# Fitting a nanobody to a charged and hydrophobic surface

How can a binder cover hydrophobic side chains while satisfying the charges beside them? Burying a nonpolar surface is usually favorable, but a charge stripped of water needs a partner. This site, on a tRNA-binding domain-containing protein from Mamiellales, presents both kinds of surface to a 120-residue nanobody. All structures and binding outcomes here are computed, not measured.

Target sequence: MRAAAALASRASRFARSNARAPGARARGRARSTVARETRANGKAAELAPLEQRVDLRVGRVLSAKRHEDAEKLYIEEIDLGEPEGPRTILSGLVPYMSAEDIEGKSVIVFANLKARKLAGIPSHGMILAASDASHENVELLVAPEGAVVGERVRFGESDEPQAEPQTPNQIQKKKTWEELQPLLVTNQDCVATYEGAPMMTSAGPVKCATMKGATIG

Starting nanobody: QVQLQESGGGLVQPGGSLRLSCAASGSTDGIAIMGWYRQDPGKGRELVALITRGGRANYAGSVKGRFTISRDNAKNTVYLEMSSLKPEDTAVYYCNADKWDSTWELEEFWGQGTQVTVSS

Modelled complex:
């Protein structure tokens, strides 16, 4: 594994020459040969690129209501296109925005997060937002108009099938979010990125309203 | 470990004013939200006001226009300026502080409370 990473480091030089990646936005299938073979062998989620281990989906917020007892929490019902109906997801957004700022929005949901009780209510995912380091300001990440409810976002322009995401237990045990989250940042166009690659829906990039260089969580 | 120390409570006549203070100490990096709750005898705790590190304030309807929350981030201190006080404002006032973790969970910290009594 580490030898493959060392080769991937030299193969960054080699990836331009060897991966034939090229076009350059070719988004080269050839440069992905190892990942594709690994995926086919049934351990793809464990061996997948870090950003493909999470399941980030476009969700439509059907309602946002204040929690009766935990005054800083909203209870959101969010449509992810799932046959069992919308998910109940709680967020700590009350101090930062009104319910009207959330209702009806197409947000990004971390969908393979293990469910957790927040103030007595199970929360079945997490809404992603941009924030500065001290949480002075918080803004939703919003999918552009035309994005499909329930679609999985991707980072960058590749049209290759993404790896299967990790299970919620794997996310927890391997601390996948803790590893990924520091690498997510908005760019100078307020686009959510992973190591510079834009977070994309079928309708275009996911953005926050105004925050550049903000962390995402 | 965050410790919250309230001060400024006391007895005041209706229509009077008080200023509460709450200083946070300990591991104060990452405190995003500070605020005040109050508790009447025999009732649950209710939100009075809260303020983000960026200064956005939220108030309970019963105190809006009469109370002002502010904070001094350099001193890790939150203030509640209470004016036009009414007997129904009588309560123990608790300072509250929250830190966010990476999964949007809040870690809450509470002070011991300070008594405010509005009575002639």
């Amino acid at each position: 594994m580490r030898a493959a990473a060392a080769l991937a480091s030299r193969a960054s030089r080699f990836a331009r020459s060897n991966a034939r990646a090229p076009g350059a936005r070719a988004r080269g299938r050839a440069r992905s040969t190892v990942a594709r073979e690994t995926r086919a062998n049934g351990k793809a989620a464990e061996l997948a690129p870090l950003e493909q281990r999470v399941d980030l989906r476009v969700g439509r917020v059907l309602s946002a209501k204040r929690h009766e007892d935990a005054e800083k929490l909203y209870i959101e019902e969010i449509d992810l296109g799932e046959p069992e109906g919308p998910r109940t997801i709680l967020s700590g957004l009350v101090p930062y925005m009104s319910a009207e700022d959330i209702e009806g929005k197409s947000v990004i949901v971390f969908a393979n997060l293990k469910a957790r009780k927040l103030a007595g209510i199970p929360s079945h995912g997490m809404i992603l937002a941009a924030s500065d380091a001290s949480h002075e300001n918080v803004e939703l990440l919003v999918a552009p108009e035309g994005a499909v409810v329930g679609e999985r976002v991707r980072f960058g322009e590749s049209d290759e099938p993404q790896a299967e995401p990790q299970t919620p237990n794997q996310i927890q045990k391997k601390k996948t979010w803790e590893e990924l989250q520091p690498l997510l940042v908005t760019n100078q166009d307020c686009v959510a990125t992973y190591e510079g690659a834009p977070m994309m829906t079928s309708a275009g990039p996911v953005k926050c309203a105004t925050m550049k260089g903000a962390t995402i969580g | 470990q965050v410790q919250l120390q309230e001060s400024g409570g006391g007895l005041v006549q209706p229509g009077g004013s008080l200023r509460l203070s709450c200083a946070a100490s300990g591991s104060t990096d990452g405190i995003a939200i500070m605020g005040w709750y109050r508790q009447d005898p025999g009732k649950g705790r209710e939100l009075v006001a809260l303020i983000t590190r960026g200064g956005r304030a939220n108030y309970a309807g019963s105190v809006k226009g009469r109370f002002t929350i502010s904070r001094d981030n350099a001193k890790n201190t939150v203030y509640l300026e209470m004016s036009s006080l009414k007997p129904e404002d009588t309560a123990v006032y608790y300072c509250n502080a929250d830190k966010w973790d990476s999964t949007w969970e809040l870690e809450e910290f509470w002070g011991q409370g300070t008594q405010v009594t509005v009575s002639s």

Initially, the binder's CDR1 and CDR2 loops cover target Pro95 and Tyr96 and reach target Ser134, His135 and Glu136, while CDR3 pairs Asp98 and Glu108 with target Lys72. Each mutant is compared with its parent, the best design so far.

## T52G and G54M

Does predicted binding go up, go down or stay flat with T52G and G54M? Down, sharply. In the parent's CDR2, Thr52 rests against target Pro95 and Tyr96, and Gly54 grazes target Glu136. The mutant has no reliable pose, so lost packing at 52 and added bulk at 54 both remain possible causes.

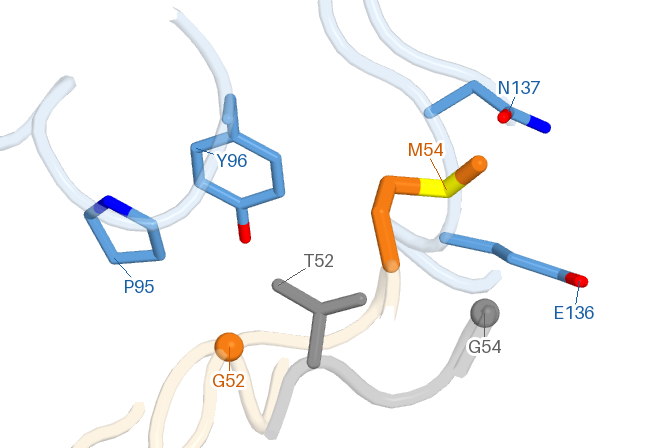
T52G and G54M near target Pro95, Tyr96 and Glu136, with old side chains gray, new ones orange and target residues blue. Each close-up shows one of several predicted models, with close polar atoms joined by dashes; the discussion ignores those that don't recur across predictions.

## W100S

Is W100S an upgrade over the parent? Yes, it is a predicted upgrade, and it is kept. CDR3 Trp100 hydrogen-bonds to target Tyr96 and leans on target His135, whereas serine holds no steady contact. The pose shifts, bringing binder Trp104 against target Leu113 and Arg116, and binder Leu106 against target Leu73. Removing the large indole may let the rest of the loop settle better.

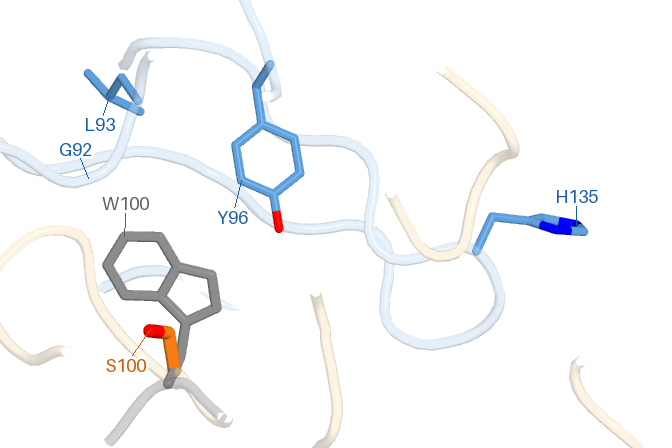
W100S beside target Gly92, Leu93, Tyr96 and His135.

## I33V and D101L

Is there any binding penalty from I33V and D101L? None; the prediction is a bonus, and both carry forward. The pose shifts, yet CDR1 Val33 still covers target Pro95 and Tyr96, and CDR3 Leu101 retains the backbone hydrogen bond to target Gln181. These unchanged contacts do not explain the gain, and neither substitution can be credited alone.

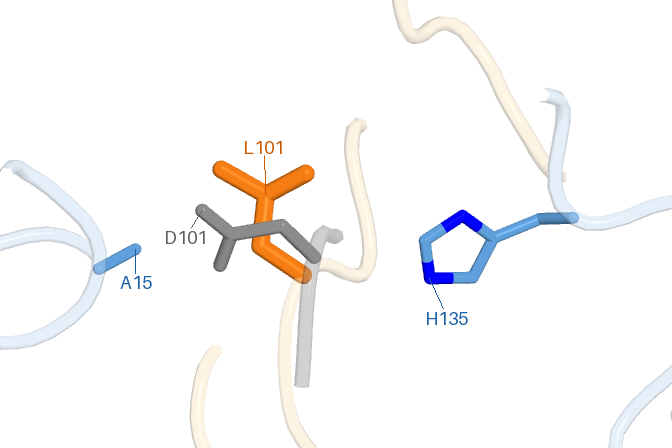
D101L near target Ala15 and His135, with the old binder laid onto the new pose.

## G54L and E108F

Up, down or flat: where do G54L and E108F take predicted binding? Far down. Phenylalanine cannot replace the salt bridge from CDR3 Glu108 to target Lys72, and leucine adds bulk in CDR2 near target Glu136. Either could be responsible, and no dependable pose emerges.

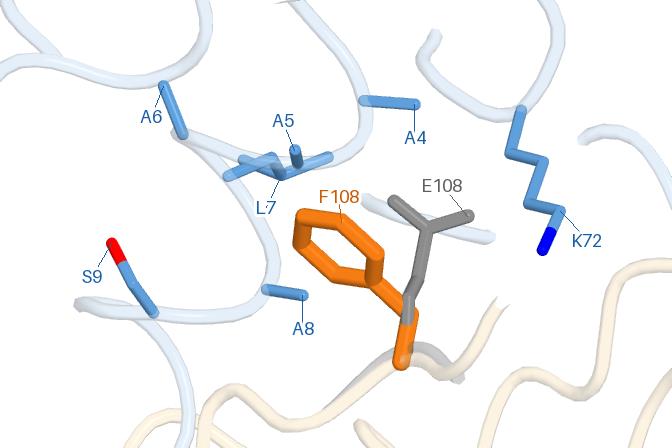
E108F laid onto the parent's pose, with target Lys72 and Ala4 through Ser9.

## D98Q and L106R

Do D98Q and L106R improve on the parent? No, they are a large predicted downgrade. In CDR3, residue 98 gives up its salt bridge to target Lys72 and merely brushes target Gln181. Residue 106 leaves the edge of target Lys72 and Leu73 to meet His135 and hydrogen-bond to Thr215. The pose is different, perhaps because a more positive loop suits the lysine poorly.

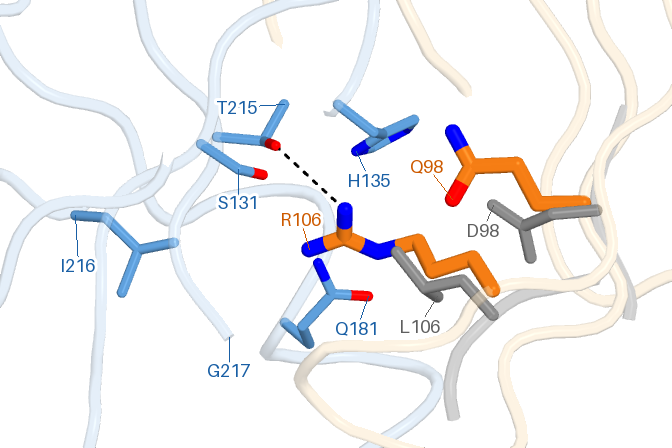
D98Q and L106R near target His135, Gln181 and Thr215, with the old binder laid onto the new pose.

## L101R

Does L101R carry a binding penalty? None is predicted, and no bonus either, so the parent stays. This CDR3 residue loses its backbone hydrogen bond to target Gln181 and only skims target Ser134 and His135. Meanwhile, binder framework residue Leu47 gains a backbone hydrogen bond to target Glu71, which may compensate.

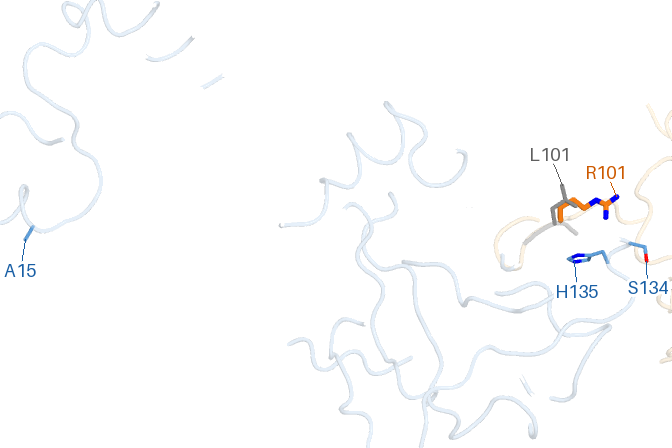
L101R near target Ala15, Ser134 and His135.

## D98G and S102R

Which way does computed binding move with D98G and S102R? Steeply down. Glycine removes the CDR3 carboxylate that pairs with target Lys72, while arginine replaces a small serine lying against target Gly217. The mutant cannot be placed with confidence. Both mutants lacking Asp98 fare badly, suggesting that its charge matters, although neither isolates it.

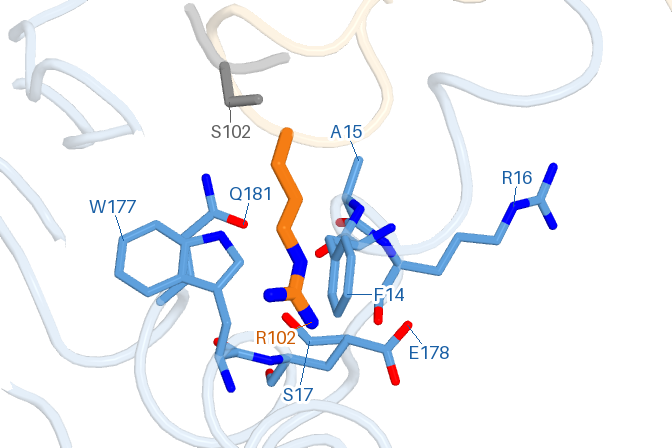
S102R laid onto the parent's pose, near target Phe14, Arg16, Trp177 and Gln181.

## E105Q

Is E105Q an upgrade? No, it is a predicted downgrade. CDR3 Glu105 has no steady target partner, and glutamine only just reaches target Arg116. The contacts explain little, though losing a negative charge near that arginine may weaken longer-range attraction.

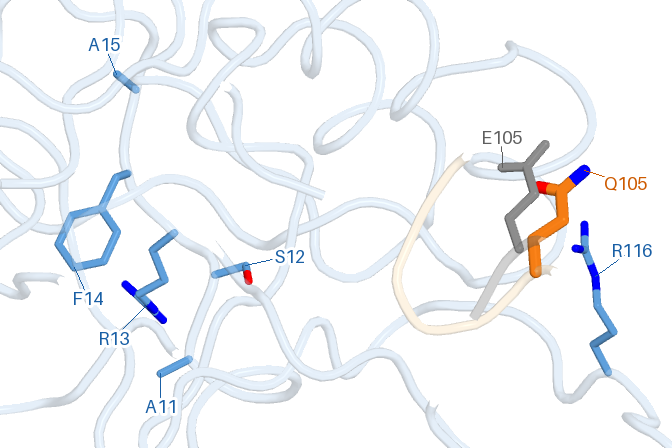
E105Q near target Arg13, Phe14 and Arg116.

## G54K

Is there a binding cost to G54K? Yes, a large predicted penalty. The new CDR2 lysine lies against target Glu136, and binder Arg53 gains a salt bridge to that glutamate, but binder Val33 loses contact with target Tyr96. Glycine's small size or backbone freedom may be worth more here than a complementary charge.

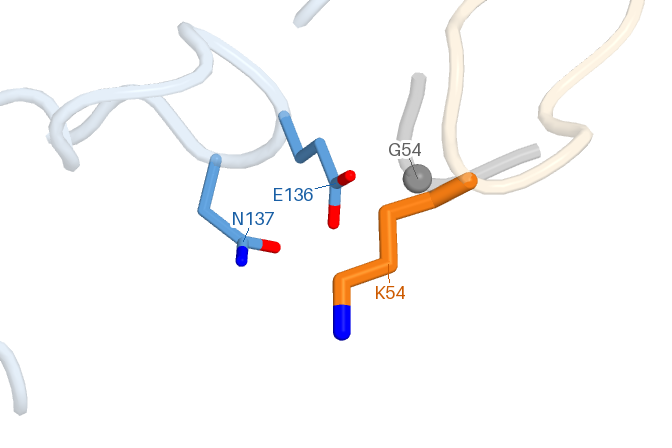
G54K beside target Glu136 and Asn137.

## G54R and E105L

Do G54R and E105L send predicted binding up, down or nowhere? Far down, with no trustworthy pose. Arginine replaces the CDR2 glycine near target Glu136, and leucine removes a CDR3 charge that has no fixed partner. Single substitutions at both positions are already unfavorable, so both may contribute.

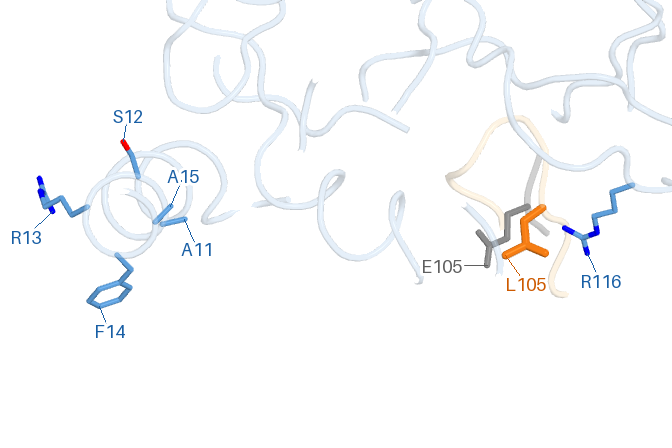
E105L near target Arg13, Phe14 and Arg116.

## L50V and R53Q

Are L50V and R53Q a step up from the parent? No, modelled binding is far worse. In the parent's CDR2, Leu50 lies against target Lys72, while Arg53 hydrogen-bonds to the backbone of target Ser134 and contacts Glu136. Shorter side chains may fail to reach these partners, but the mutant's pose is too uncertain to tell.

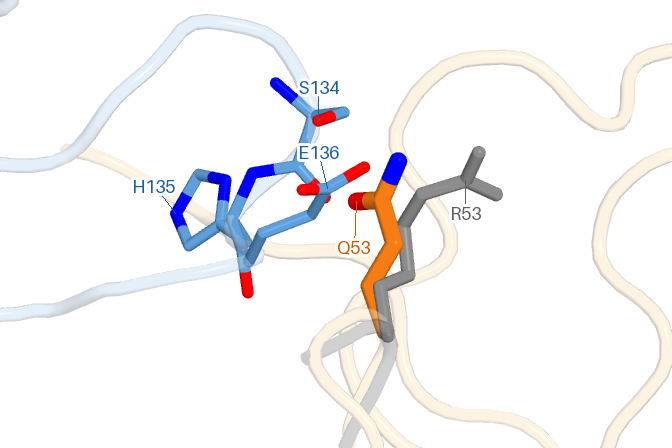
R53Q laid onto the parent's pose, beside target Ser134, His135 and Glu136.

## A32S and W104I

Any penalty from A32S and W104I? None; predicted binding improves, and this mutant becomes the parent. Where CDR1 Ala32 simply touches target His135, serine adds a hydroxyl and hydrogen-bonds to target Tyr96 and the His135 backbone. CDR3 Trp104 spreads across target Leu113, Arg116, Ser123, Gly125 and Met126, whereas isoleucine settles on the nonpolar pair Leu118 and Met126. Binder Arg56 loses its hydrogen bond to the target Pro95 backbone. Either substitution could supply the gain.

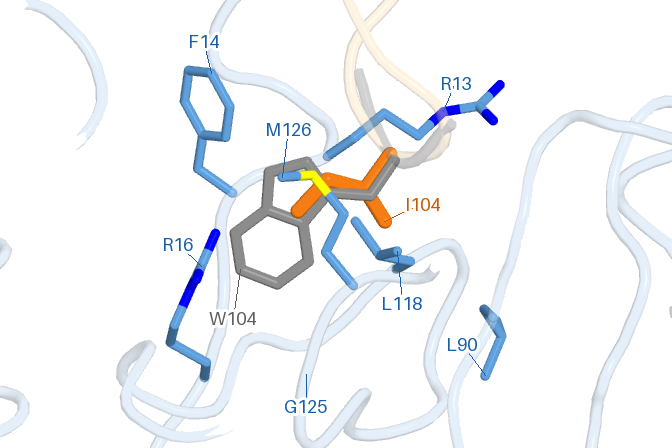
W104I among target Leu90, Leu118, Gly125 and Met126.

## I31T and F109A

Is expected binding up, down or flat with I31T and F109A? Down, by a wide margin. CDR1 residue 31 loses a glancing contact with target His135, and CDR3 residue 109 has no steady target contact in either form. Yet the pose shifts: binder Ser32 trades its hydrogen bonds to target Tyr96 and the His135 backbone for contacts with the histidine side chain. The replaced residues may help support the binder's loops.

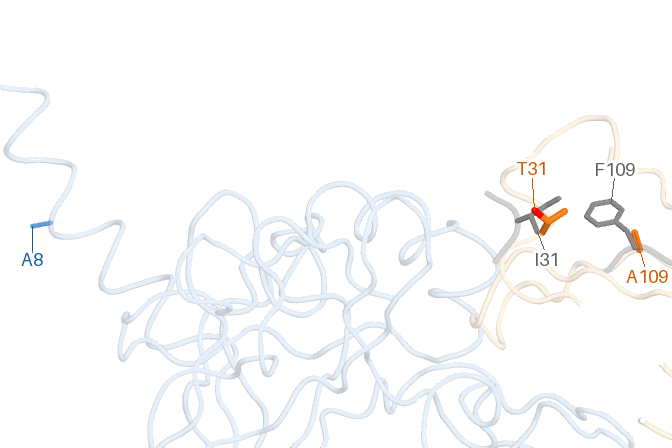
I31T and F109A, with target Ala8.

## D29S and S100F

Do D29S and S100F make an upgrade? Yes, a predicted one, and both are kept. CDR1 residue 29 holds no steady target contact before or after. CDR3 Ser100 only grazes target Tyr96 and His135, but phenylalanine nestles against target Tyr96, Ser131 and Val138. Its ring plausibly fits where the larger tryptophan is awkward, although its effect is not isolated. Elsewhere, binder Leu47 and Thr103 gain contacts with target Glu71 and Ser91, respectively, while binder Arg56 loses a hydrogen bond to the target Tyr96 backbone.

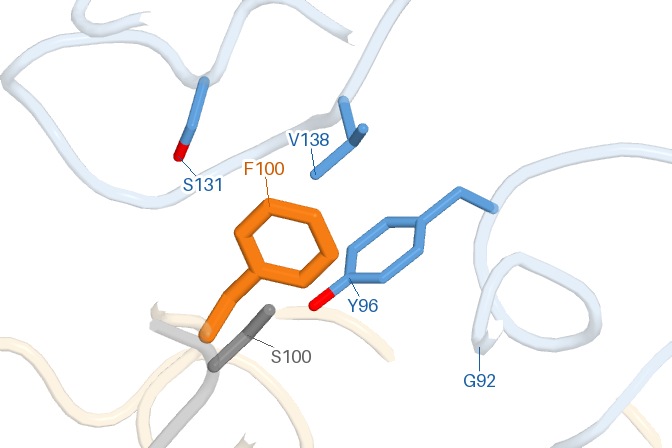
S100F among target Gly92, Tyr96, Ser131 and Val138.

## I104R and E105D

Do I104R and E105D cost anything? No loss is predicted, and no gain, so neither is kept. CDR3 Arg104 gives up target Leu118, retains Met126, and adds contacts with Leu113, Lys114 and Arg116. Binder Asp105 forms a salt bridge with target Arg116, but repulsion between the two nearby arginines may offset these additions.

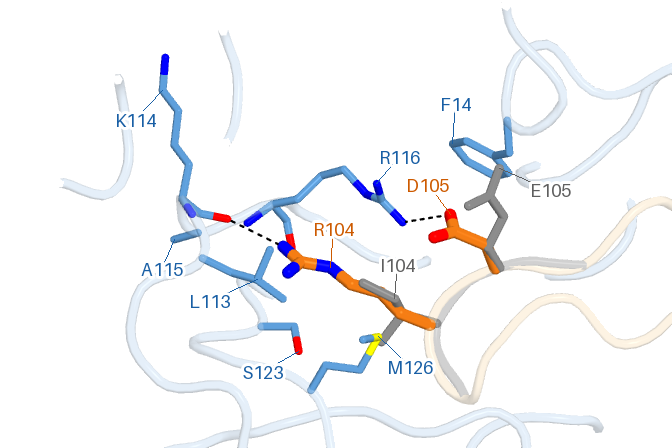
I104R and E105D near target Leu113, Lys114, Arg116 and Met126.

## E105D

Up, down or flat for E105D alone? Predicted binding is flat, and the parent stays. CDR3 Glu105 brushes target Phe14 and Ala15, while the shorter aspartate brushes only Phe14. Set beside E105Q, this suggests that charge matters more than length here.

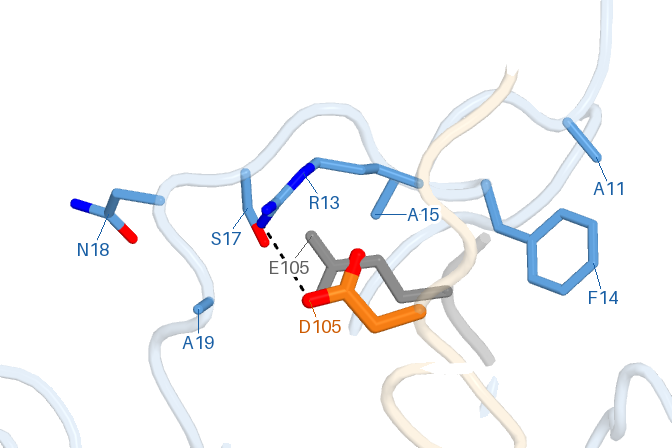
E105D near target Arg13, Phe14 and Ala15.

## S102N

Is S102N an improvement? No, it is a sideways move in predicted binding and is not kept. The CDR3 asparagine maintains contact with target Gly217 and reaches Met126, but binder Leu101 loses its backbone hydrogen bond to target Gln181. The two effects may cancel.

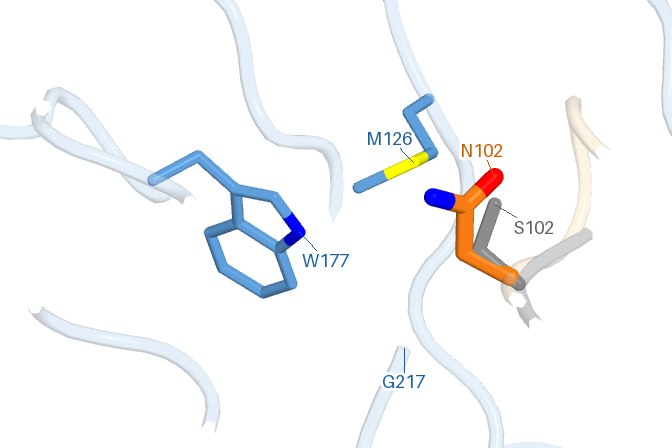
S102N beside target Met126, Trp177 and Gly217.

## R53H

Does R53H bring a binding penalty? Yes, a penalty is predicted. Like arginine, the CDR2 histidine hydrogen-bonds to the target Ser134 backbone and touches His135 and Glu136. However, binder Ser32 and Leu47 lose their hydrogen bonds to target His135 and Glu71, respectively. Those losses, or less positive charge near target Glu136, could explain the decline.

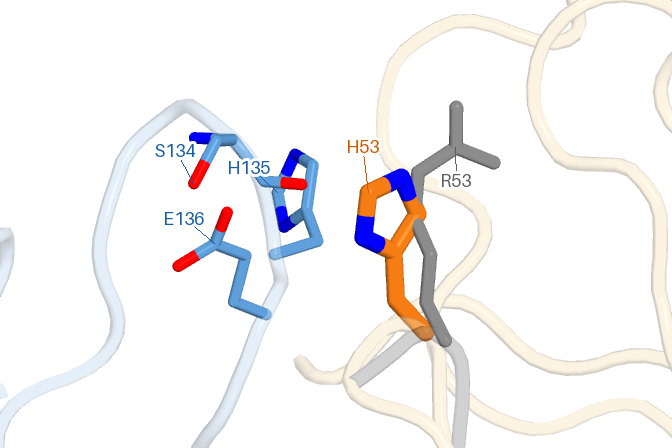
R53H beside target Ser134, His135 and Glu136.

## What this target wants from a binder

The best design is the D29S and S100F mutant, which differs from the start by D29S, A32S, I33V, W100F, D101L and W104I. It is predicted to bind far better than the start, through a confidently modelled interface.

Final nanobody: QVQLQESGGGLVQPGGSLRLSCAASGSTSGISVMGWYRQDPGKGRELVALITRGGRANYAGSVKGRFTISRDNAKNTVYLEMSSLKPEDTAVYYCNADKFLSTIELEEFWGQGTQVTVSS

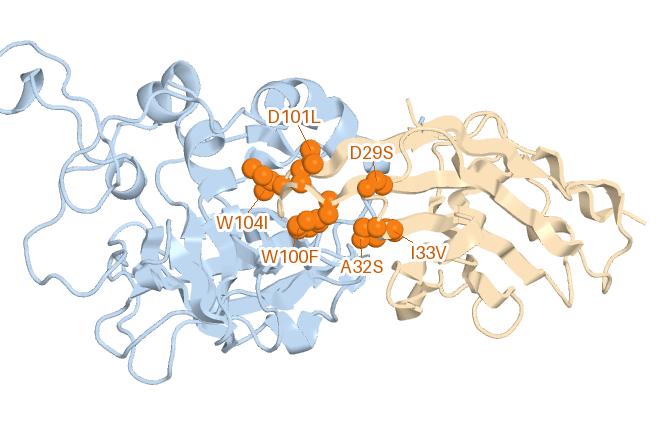
The whole final complex, with the target pale blue, the binder pale orange and side chains that differ from the start as orange spheres.

The predictions favor surrounding target Lys72 with the binder's acidic Asp98 and Glu108, polar Asn96 and nonpolar Leu50. Around target Pro95 and Tyr96, they favor compact binder Val33 and Thr52, a small hydrogen-bonding residue at 32 and a phenyl ring at 100. Binder Arg53 suits the target's Ser134 to Glu136 loop, binder Thr103 hydrogen-bonds to the target backbone at Gly92 and Ile127, and binder Ile104 covers target Leu118 and Met126.

In the binder, the predictions tolerate some variation at 101, 102 and 104, and either acid at 105. They argue against large side chains at 54, even positive ones, and against tryptophan at 100, histidine at 53 or a neutral residue at 105. Paired substitutions also caution against removing the acids at 98 and 108 or trimming Ile31, Leu50 and Phe109.